Designing a nanobody against a DUF1488 protein

The surface this nanobody covers is mostly helical: a stretch of helix mixing leucines with polar and acidic side chains, the loop after it, and the target's C-terminal end. The target is a DUF1488 domain-containing protein from Paraglaciecola. All structures and changes in binding described here come from computation, not measurement.

Target: MNQAIQILDGAVYKEDKQSLEIQALNSGQLIYCYINGADTKTLLSLYANHQFNIEELLETLIENEQMDNEGQIHLHIDQFT

Starting nanobody: EVQLVESGGGVVQPGGSLRLSCVASRITVSSLVMAWYRQTPGNQRDWLATIFKNGSILYADSVKGRFTVSRDNAKNTVYLQMNSLRPEDTALYYCRDPLNSYWGQGTLVTVSS

The two are predicted to dock like this:
Amino acid sequence: MNQAIQILDGAVYKEDKQSLEIQALNSGQLIYCYINGADTKTLLSLYANHQFNIEELLETLIENEQMDNEGQIHLHIDQFT
Amino acid sequence: EVQLVESGGGVVQPGGSLRLSCVASRITVSSLVMAWYRQTPGNQRDWLATIFKNGSILYADSVKGRFTVSRDNAKNTVYLQMNSLRPEDTALYYCRDPLNSYWGQGTLVTVSS
Repeated sequence: MNQAIQILDGAVYKEDKQSLEIQALNSGQLIYCYINGADTKTLLSLYANHQFNIEELLETLIENEQMDNEGQIHLHIDQFT
Repeated sequence: EVQLVESGGGVVQPGGSLRLSCVASRITVSSLVMAWYRQTPGNQRDWLATIFKNGSILYADSVKGRFTVSRDNAKNTVYLQMNSLRPEDTALYYCRDPLNSYWGQGTLVTVSS
């Protein structure tokens, strides 16, 4: 169990990014994760249906430093559908 | 129910190559997000790579350039091609569908002279 990484509750659609935003902490540092490729309803439904497993995926990616140059993780709905 | 079975492990010399297979049953492999992991005794499982439903692939930095994931839909199989193997690659290797929490039994890879 990696206690340094915590996926925060309250995923929110961000219109300016056209993405569902999920926030996480990595040793107190805020990490932004985005899923795009569909409308708000579809993205929220995807997350609600697979929340535990998407959170595990995000934890894995953060633990393995798979963030981009801005410290963010970007995923697309087609990776999950 | 969905089952994933790993195979292809064995003993190989440093610098050698092996190809692991993960065969899916009761579901088409292209309908899965599939990940490879490995585990050494006394340690947590290390993530190696993920292939997503659309075919995009992410690799852990520790194996990037040496390991390659591919998918063969006709054989319902995901492969892990491992090149330039080192003694520290010795581990039990697993495939997993991280969205459905299924684990295989694992296949043992030993890199030893």

Residues are numbered sequentially along each chain, without an antibody numbering scheme. Every mutation is in the binder. Each candidate is built from, and compared with, the incumbent, the best design so far, which at first is the starting nanobody.

Would you expect F52L and Y59L to help this binder engage the target?

Result: No, they are predicted to hinder it severely. In the incumbent's CDR2, Phe52 rests against target Leu57 and Gln79, and the backbone of Tyr59 hydrogen-bonds to target Gln66. The candidate cannot be placed reliably on the target. Leucine is hydrophobic but may fill space poorly where a flat ring sat.

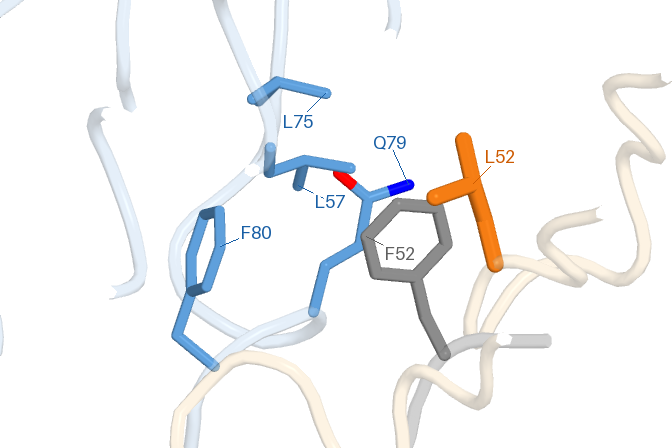
F52L beside target Leu57, Leu75, Gln79 and Phe80, with the old side chain gray, the new one orange and target residues blue. Only one of the repeated predictions is pictured each time, with dashes for its possible hydrogen bonds; a bond that most other predictions lack is treated as absent in the text.

What happens to binding when the binder carries K53R and L99P?

Result: Binding probably deteriorates sharply. Lys53, in CDR2, lies along target Phe80 and Thr81 and hydrogen-bonds to the backbones of Gln79 and Phe80. Leu99, in CDR3, makes a backbone hydrogen bond to target Asn53. No dependable complex emerges. Proline lacks an amide hydrogen and restricts the backbone, which could disrupt that bond.

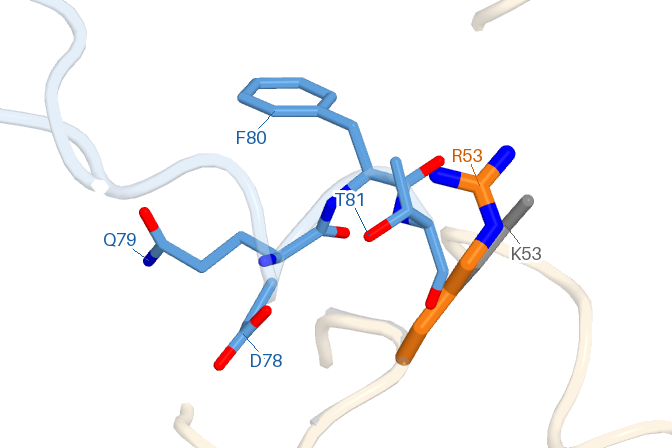
K53R, overlaid on the earlier pose, near target Gln79, Phe80 and Thr81.

Is binding better after Y59F and L99I, or not?

Result: Not better; it is predicted to be worse. Phe59 only grazes target Gln66, and Ile99 still leans on target Asn53, but both backbone hydrogen bonds are gone. Even conservative substitutions may shift the main chain enough to break such bonds.

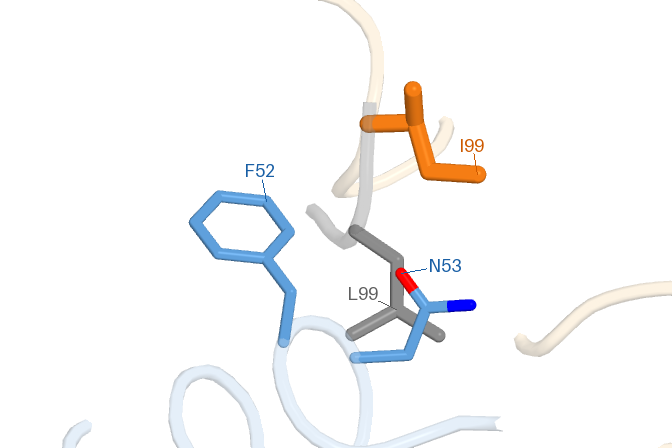
L99I near target Phe52 and Asn53, with the old binder overlaid on the new pose.

What happens to affinity when F52Y and N100R are introduced?

Result: Predicted affinity falls steeply. The binder's Asn100, in CDR3, has no steady contact to lose, while tyrosine adds a hydroxyl to the ring beside target Leu57. Burying that polar group could be costly, but the candidate's position is too uncertain to tell, and the arginine may also matter.

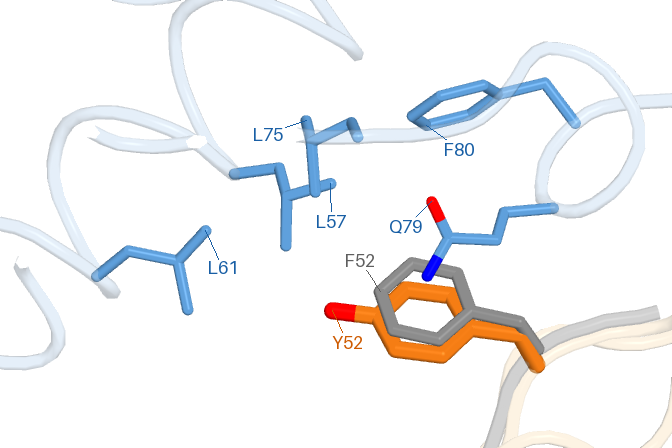
F52Y among target Leu57, Leu61, Leu75, Gln79 and Phe80.

True or false: P98D and S101G would cost the binder some of its binding.

Result: False; it is predicted to gain a great deal. In CDR3, Pro98 brushes target Asn53 and Glu56, whereas Asp98 brushes Asn53 and Leu57. Ser101 has no steady contact, and Gly101 just reaches Asn53. Binder Leu99 stops leaning on Asn53 but keeps its backbone bond, and both it and Phe52 now meet target Phe80. The mutated residues' slight contacts do not explain the gain; removing proline and adding glycine may let the loop settle better. This candidate becomes the incumbent, carrying both mutations forward.

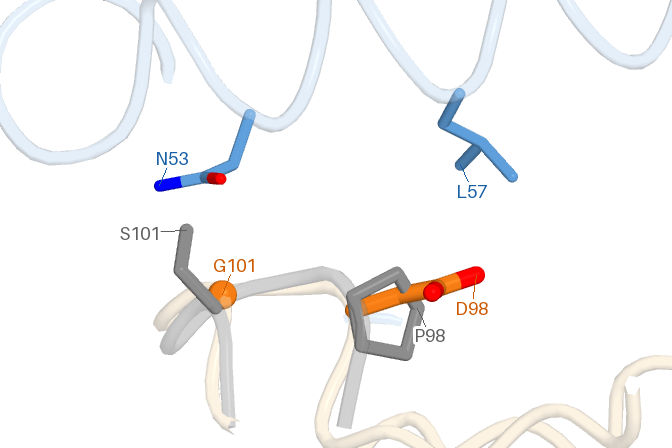
P98D and S101G near target Asn53 and Leu57.

Quick question: do D98E and L99I make the binder bind better?

Result: No, it is expected to bind far worse. Glu98 loses the light touch on target Leu57. Ile99 keeps the Asn53 bond and Phe80 contact and adds target His50. Framework Asp61 comes close to target Glu65, a like charge that could repel it, but these changes do not clearly account for so large a loss.

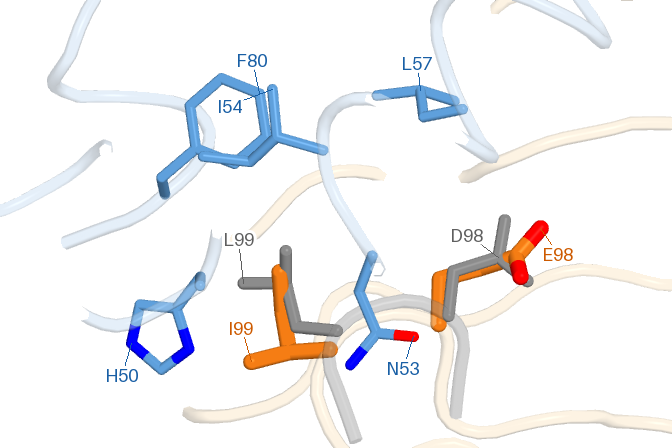
D98E and L99I near target His50, Asn53, Leu57 and Phe80.

Would you expect F52I and R96Y to help this binder engage the target?

Result: No, they should hinder it badly, by prediction. Phe52 touches target Leu57, Gln79 and Phe80, and Arg96, in CDR3, forms a salt bridge with target Glu56. The candidate has no trustworthy placement. It gives up both a ring and a complementary charge, and either could be responsible.

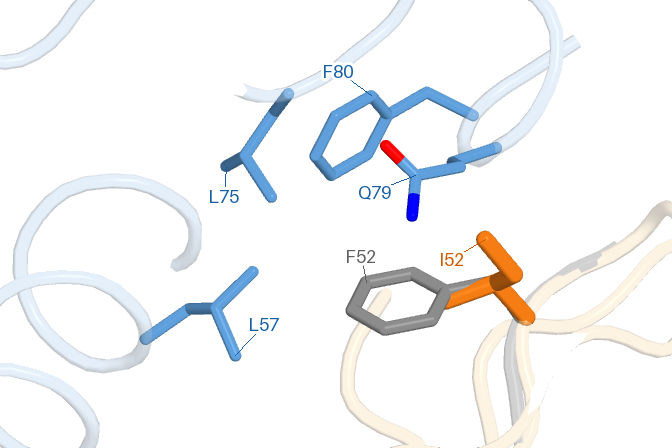
F52I, overlaid on the earlier pose, near target Leu57, Gln79 and Phe80.

What happens to binding when the binder carries F52H and N54T?

Result: Binding probably deteriorates greatly. Asn54, in CDR2, sits against target Asp78 and Gln79, next to the patch Phe52 covers. The modelled complex becomes unreliable. Histidine is a smaller, more polar ring, and branched threonine may not suit the turn that asparagine occupies.

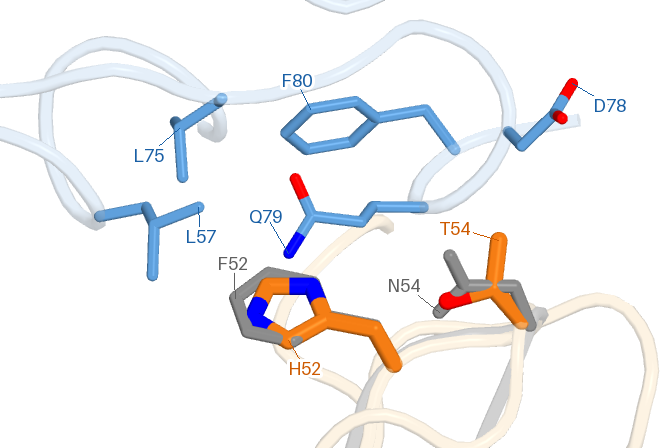
F52H and N54T, overlaid on the earlier pose, near target Leu57, Asp78 and Gln79.

Is binding better after F52Y and G101F, or not?

Result: No, the prediction is much worse. Tyrosine again alters the ring facing target Leu57, while a bulky side chain replaces the glycine at the edge of target Asn53. No clear binding arrangement is found. Both candidates with Tyr52 fare badly, which casts suspicion on the hydroxyl without isolating it.

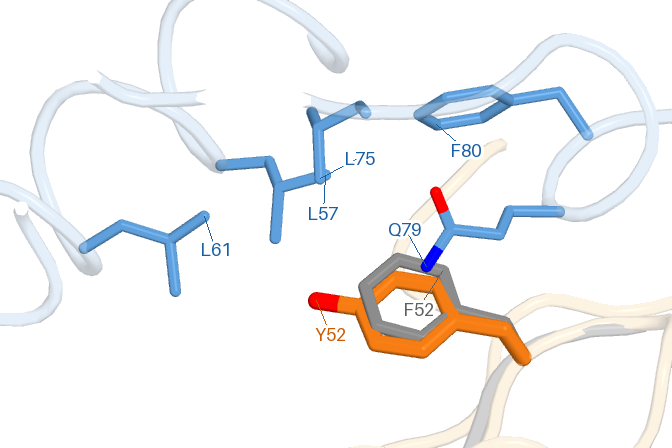
F52Y, overlaid on the earlier pose, near target Leu57, Leu61, Gln79 and Phe80.

What happens to affinity when F52A and D98S are introduced?

Result: Computed affinity drops sharply. Alanine removes the ring that meets target Leu57, Gln79 and Phe80, while serine replaces an aspartate with only glancing contacts. The binder's placement is uncertain. A gap at position 52 is the more obvious explanation, though an inferred one.

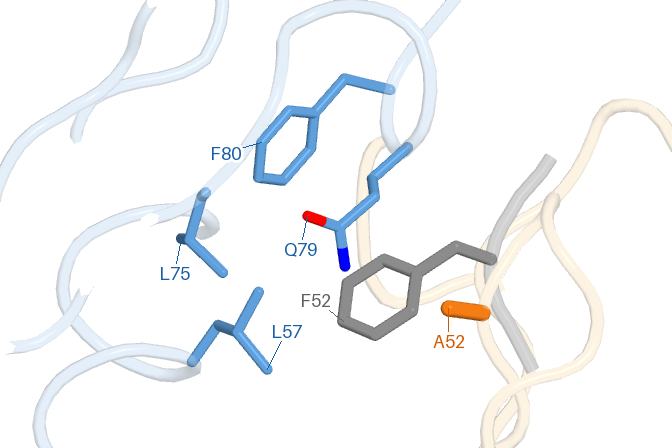
F52A beside target Leu57, Leu75, Gln79 and Phe80.

True or false: V33I and D98V would cost the binder some of its binding.

Result: False; predicted binding improves. In CDR1, Val33 only skims target Gln79 and Phe80, but the longer Ile33 presses against Phe80. Val98 settles onto target Leu57, which aspartate merely brushed. Both changes put hydrophobic side chains against hydrophobic partners, a plausible source of the gain. Binder Leu99 also picks up target His50, while Phe52 loses Phe80. Asp61 approaches target Glu65 here too, so that pairing does not preclude improvement. This candidate is the new incumbent, with both mutations retained.

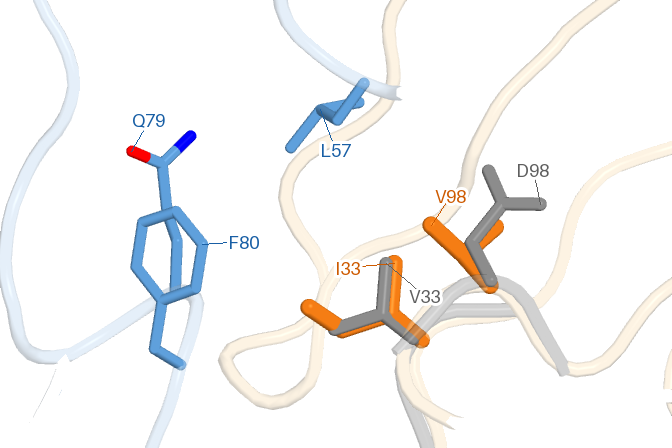
V33I and D98V near target Leu57, Gln79 and Phe80.

Quick question: do N54S and L99H make the binder bind better?

Result: No, modelled binding is far weaker. In this incumbent, Asn54 shares a backbone-to-backbone hydrogen bond with target Asp78, and Leu99 nestles against target His50 and Phe80. The candidate cannot be positioned with confidence. Serine offers less contact surface, and polar histidine may suit Phe80 less well than leucine.

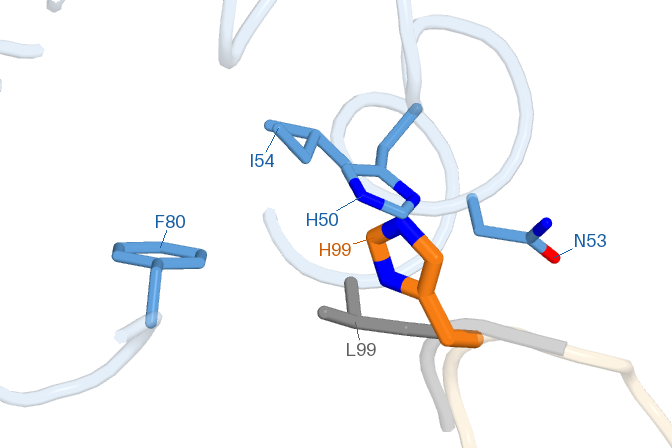
L99H, overlaid on the earlier pose, near target His50, Asn53 and Phe80.

Would you expect F52S and V98E to help this binder engage the target?

Result: No, they are expected to hinder it greatly. Phe52 and Val98 both cover target Leu57, and the candidate yields no credible complex. A small polar residue and an acid probably make poor partners for that leucine.

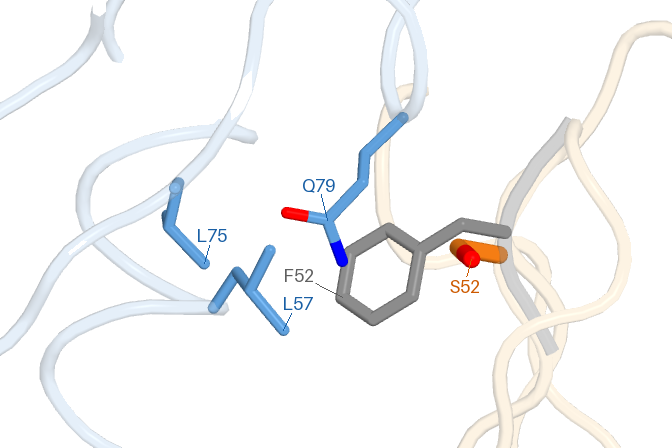
F52S beside target Leu57, Leu75 and Gln79.

What happens to binding when the binder carries K53A and N54Y?

Result: Binding probably deteriorates a lot. Ala53 keeps contact with target Gln79 but loses Phe80, Thr81 and both of lysine's hydrogen bonds. Tyr54 still touches target Asp78, without the backbone bond or the Gln79 contact. Binder Ile33 gains Gln79, while framework Trp47 loses target Leu61. CDR2 appears to have loosened its hold on the target's C-terminal end.

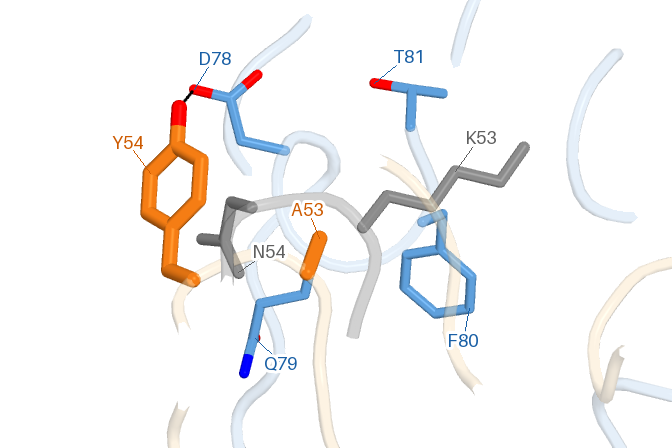
K53A and N54Y near target Asp78, Gln79, Phe80 and Thr81.

Is binding better after N54R and L99S, or not?

Result: No, it is computed to be far worse. Arginine might seem a good partner for target Asp78, but Asn54 bonds to that residue through the backbone, where a charge need not help. Serine also removes the leucine side chain against target His50 and Phe80. The resulting placement is too doubtful to separate these effects.

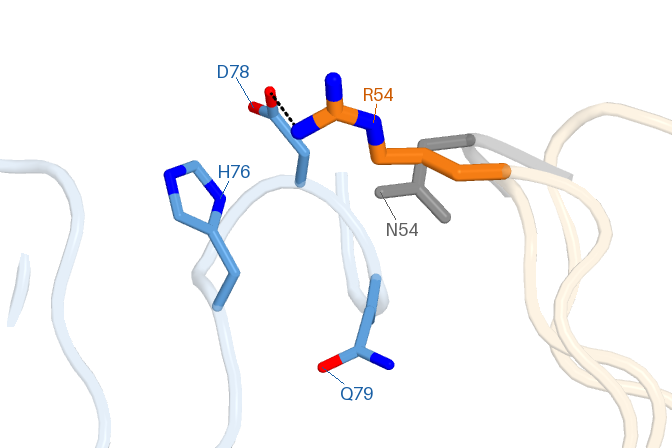
N54R near target His76, Asp78 and Gln79.

What happens to affinity when K53F and G101N are introduced?

Result: Predicted affinity falls a long way. Phe53 preserves the backbone bond to target Gln79 and the contacts with Gln79, Phe80 and Thr81, but lacks the hydrogen bond to the Phe80 backbone. Asn101 grazes target Asn53 as glycine does, yet binder Val98 comes away from target Leu57. The missing bond and a shifted CDR3 could both contribute.

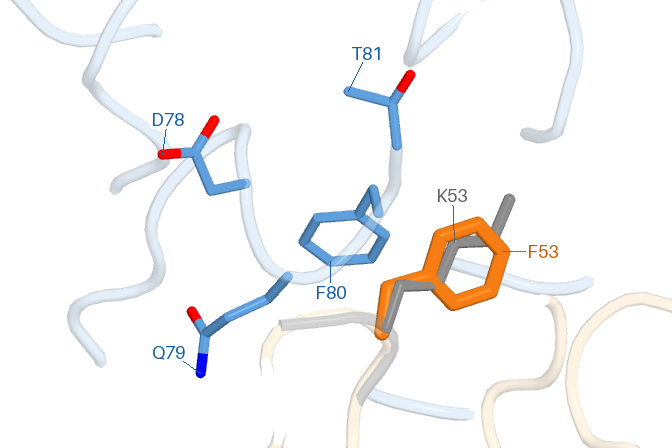
K53F beside target Asp78, Gln79, Phe80 and Thr81.

True or false: N54L and L99I would cost the binder some of its binding.

Result: True, much of the predicted binding is lost. Leucine replaces the polar Asn54 against target Asp78 and Gln79, and isoleucine moves the branch point of the side chain facing target His50 and Phe80. No reliable complex is obtained. Every candidate with Ile99 does worse, suggesting that shape matters there, although each has another mutation.

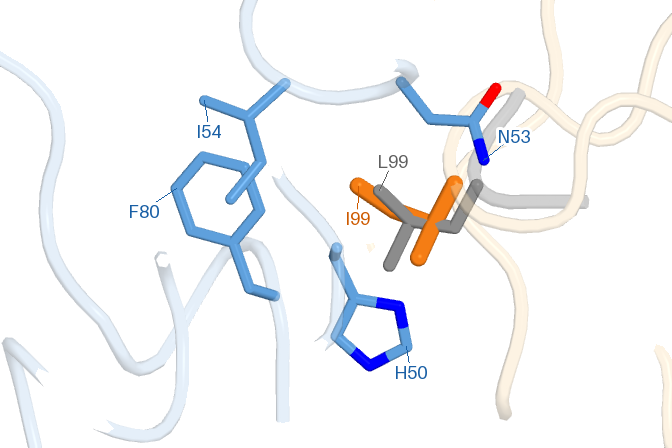
L99I near target His50, Asn53, Ile54 and Phe80.

Quick question: do I33L and K53R make the binder bind better?

Result: No, it is predicted to bind worse. Leu33 still meets target Phe80, and Arg53 keeps both of lysine's hydrogen bonds. However, Arg53 no longer lies snugly against target Gln79, and binder Phe52 loses target Leu57. Similar chemistry seems to preserve the bonds while disturbing the fit.

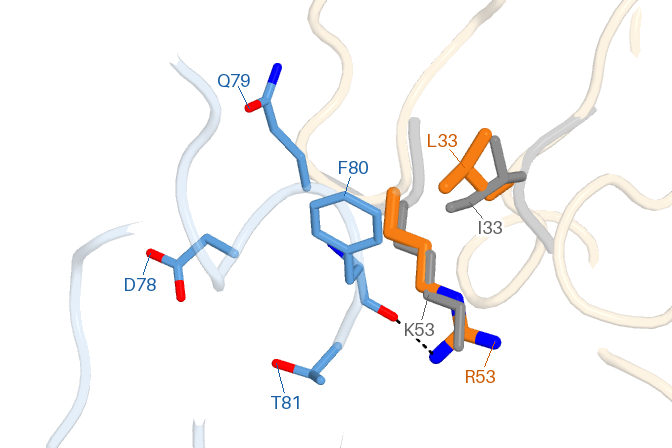
I33L and K53R near target Gln79, Phe80 and Thr81.

Would you expect F52Q and L58I to help this binder engage the target?

Result: No, the prediction is that they hinder it severely. Glutamine puts a flexible polar group where Phe52 meets target Leu57, and isoleucine reshapes the CDR2 side chain resting on target Leu61. The candidate's placement is unresolved, perhaps because two hydrophobic contacts on the helix change at once.

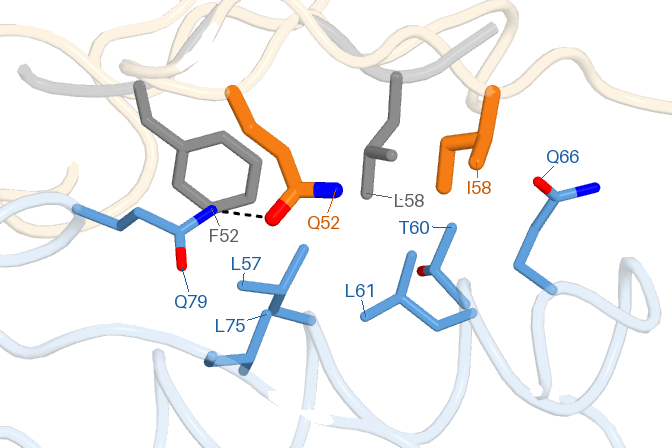
F52Q and L58I near target Leu57, Leu61 and Gln79.

The best design overall carries V33I, P98V (by way of aspartate) and S101G. It is predicted to bind far better than the starting nanobody, and its interface is modelled with confidence.

Final nanobody: EVQLVESGGGVVQPGGSLRLSCVASRITVSSLIMAWYRQTPGNQRDWLATIFKNGSILYADSVKGRFTVSRDNAKNTVYLQMNSLRPEDTALYYCRDVLNGYWGQGTLVTVSS

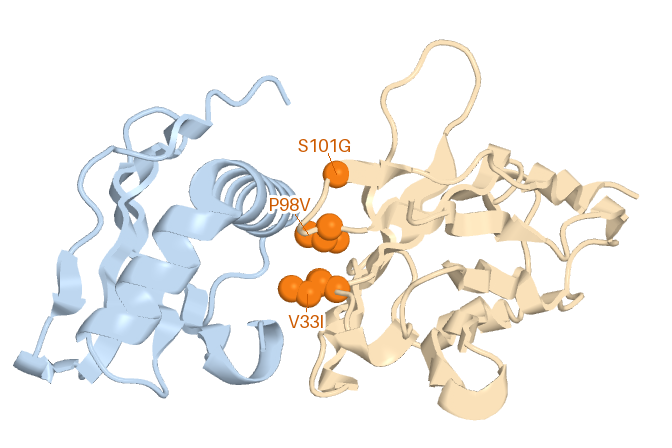
The final complex, with the target pale blue, the binder pale orange and side chains that differ from the start as orange spheres.

The predictions favor hydrophobic cover for this target's exposed nonpolar residues: binder Phe52 and Val98 on target Leu57, Ile33 and Leu99 on target Phe80, and Leu58 and Trp47 on target Leu61. They also favor a flexible glycine at binder position 101.

Polar contacts surround this core. Binder Lys53 and Asn54 bond to the target's backbone from Asp78 to Phe80, and Ser56 bonds to Gln79. The backbones of binder Tyr59 and Leu99 bond to target Gln66 and Asn53, respectively, and binder Arg96 pairs with target Glu56.

The predictions argue against replacing the binder's Phe52, Lys53, Asn54 or Leu99, even conservatively, and against glutamate at position 98 or larger residues at 101. Because all mutations come in pairs, these preferences are inferred from patterns across candidates, and no single mutation's effect is established.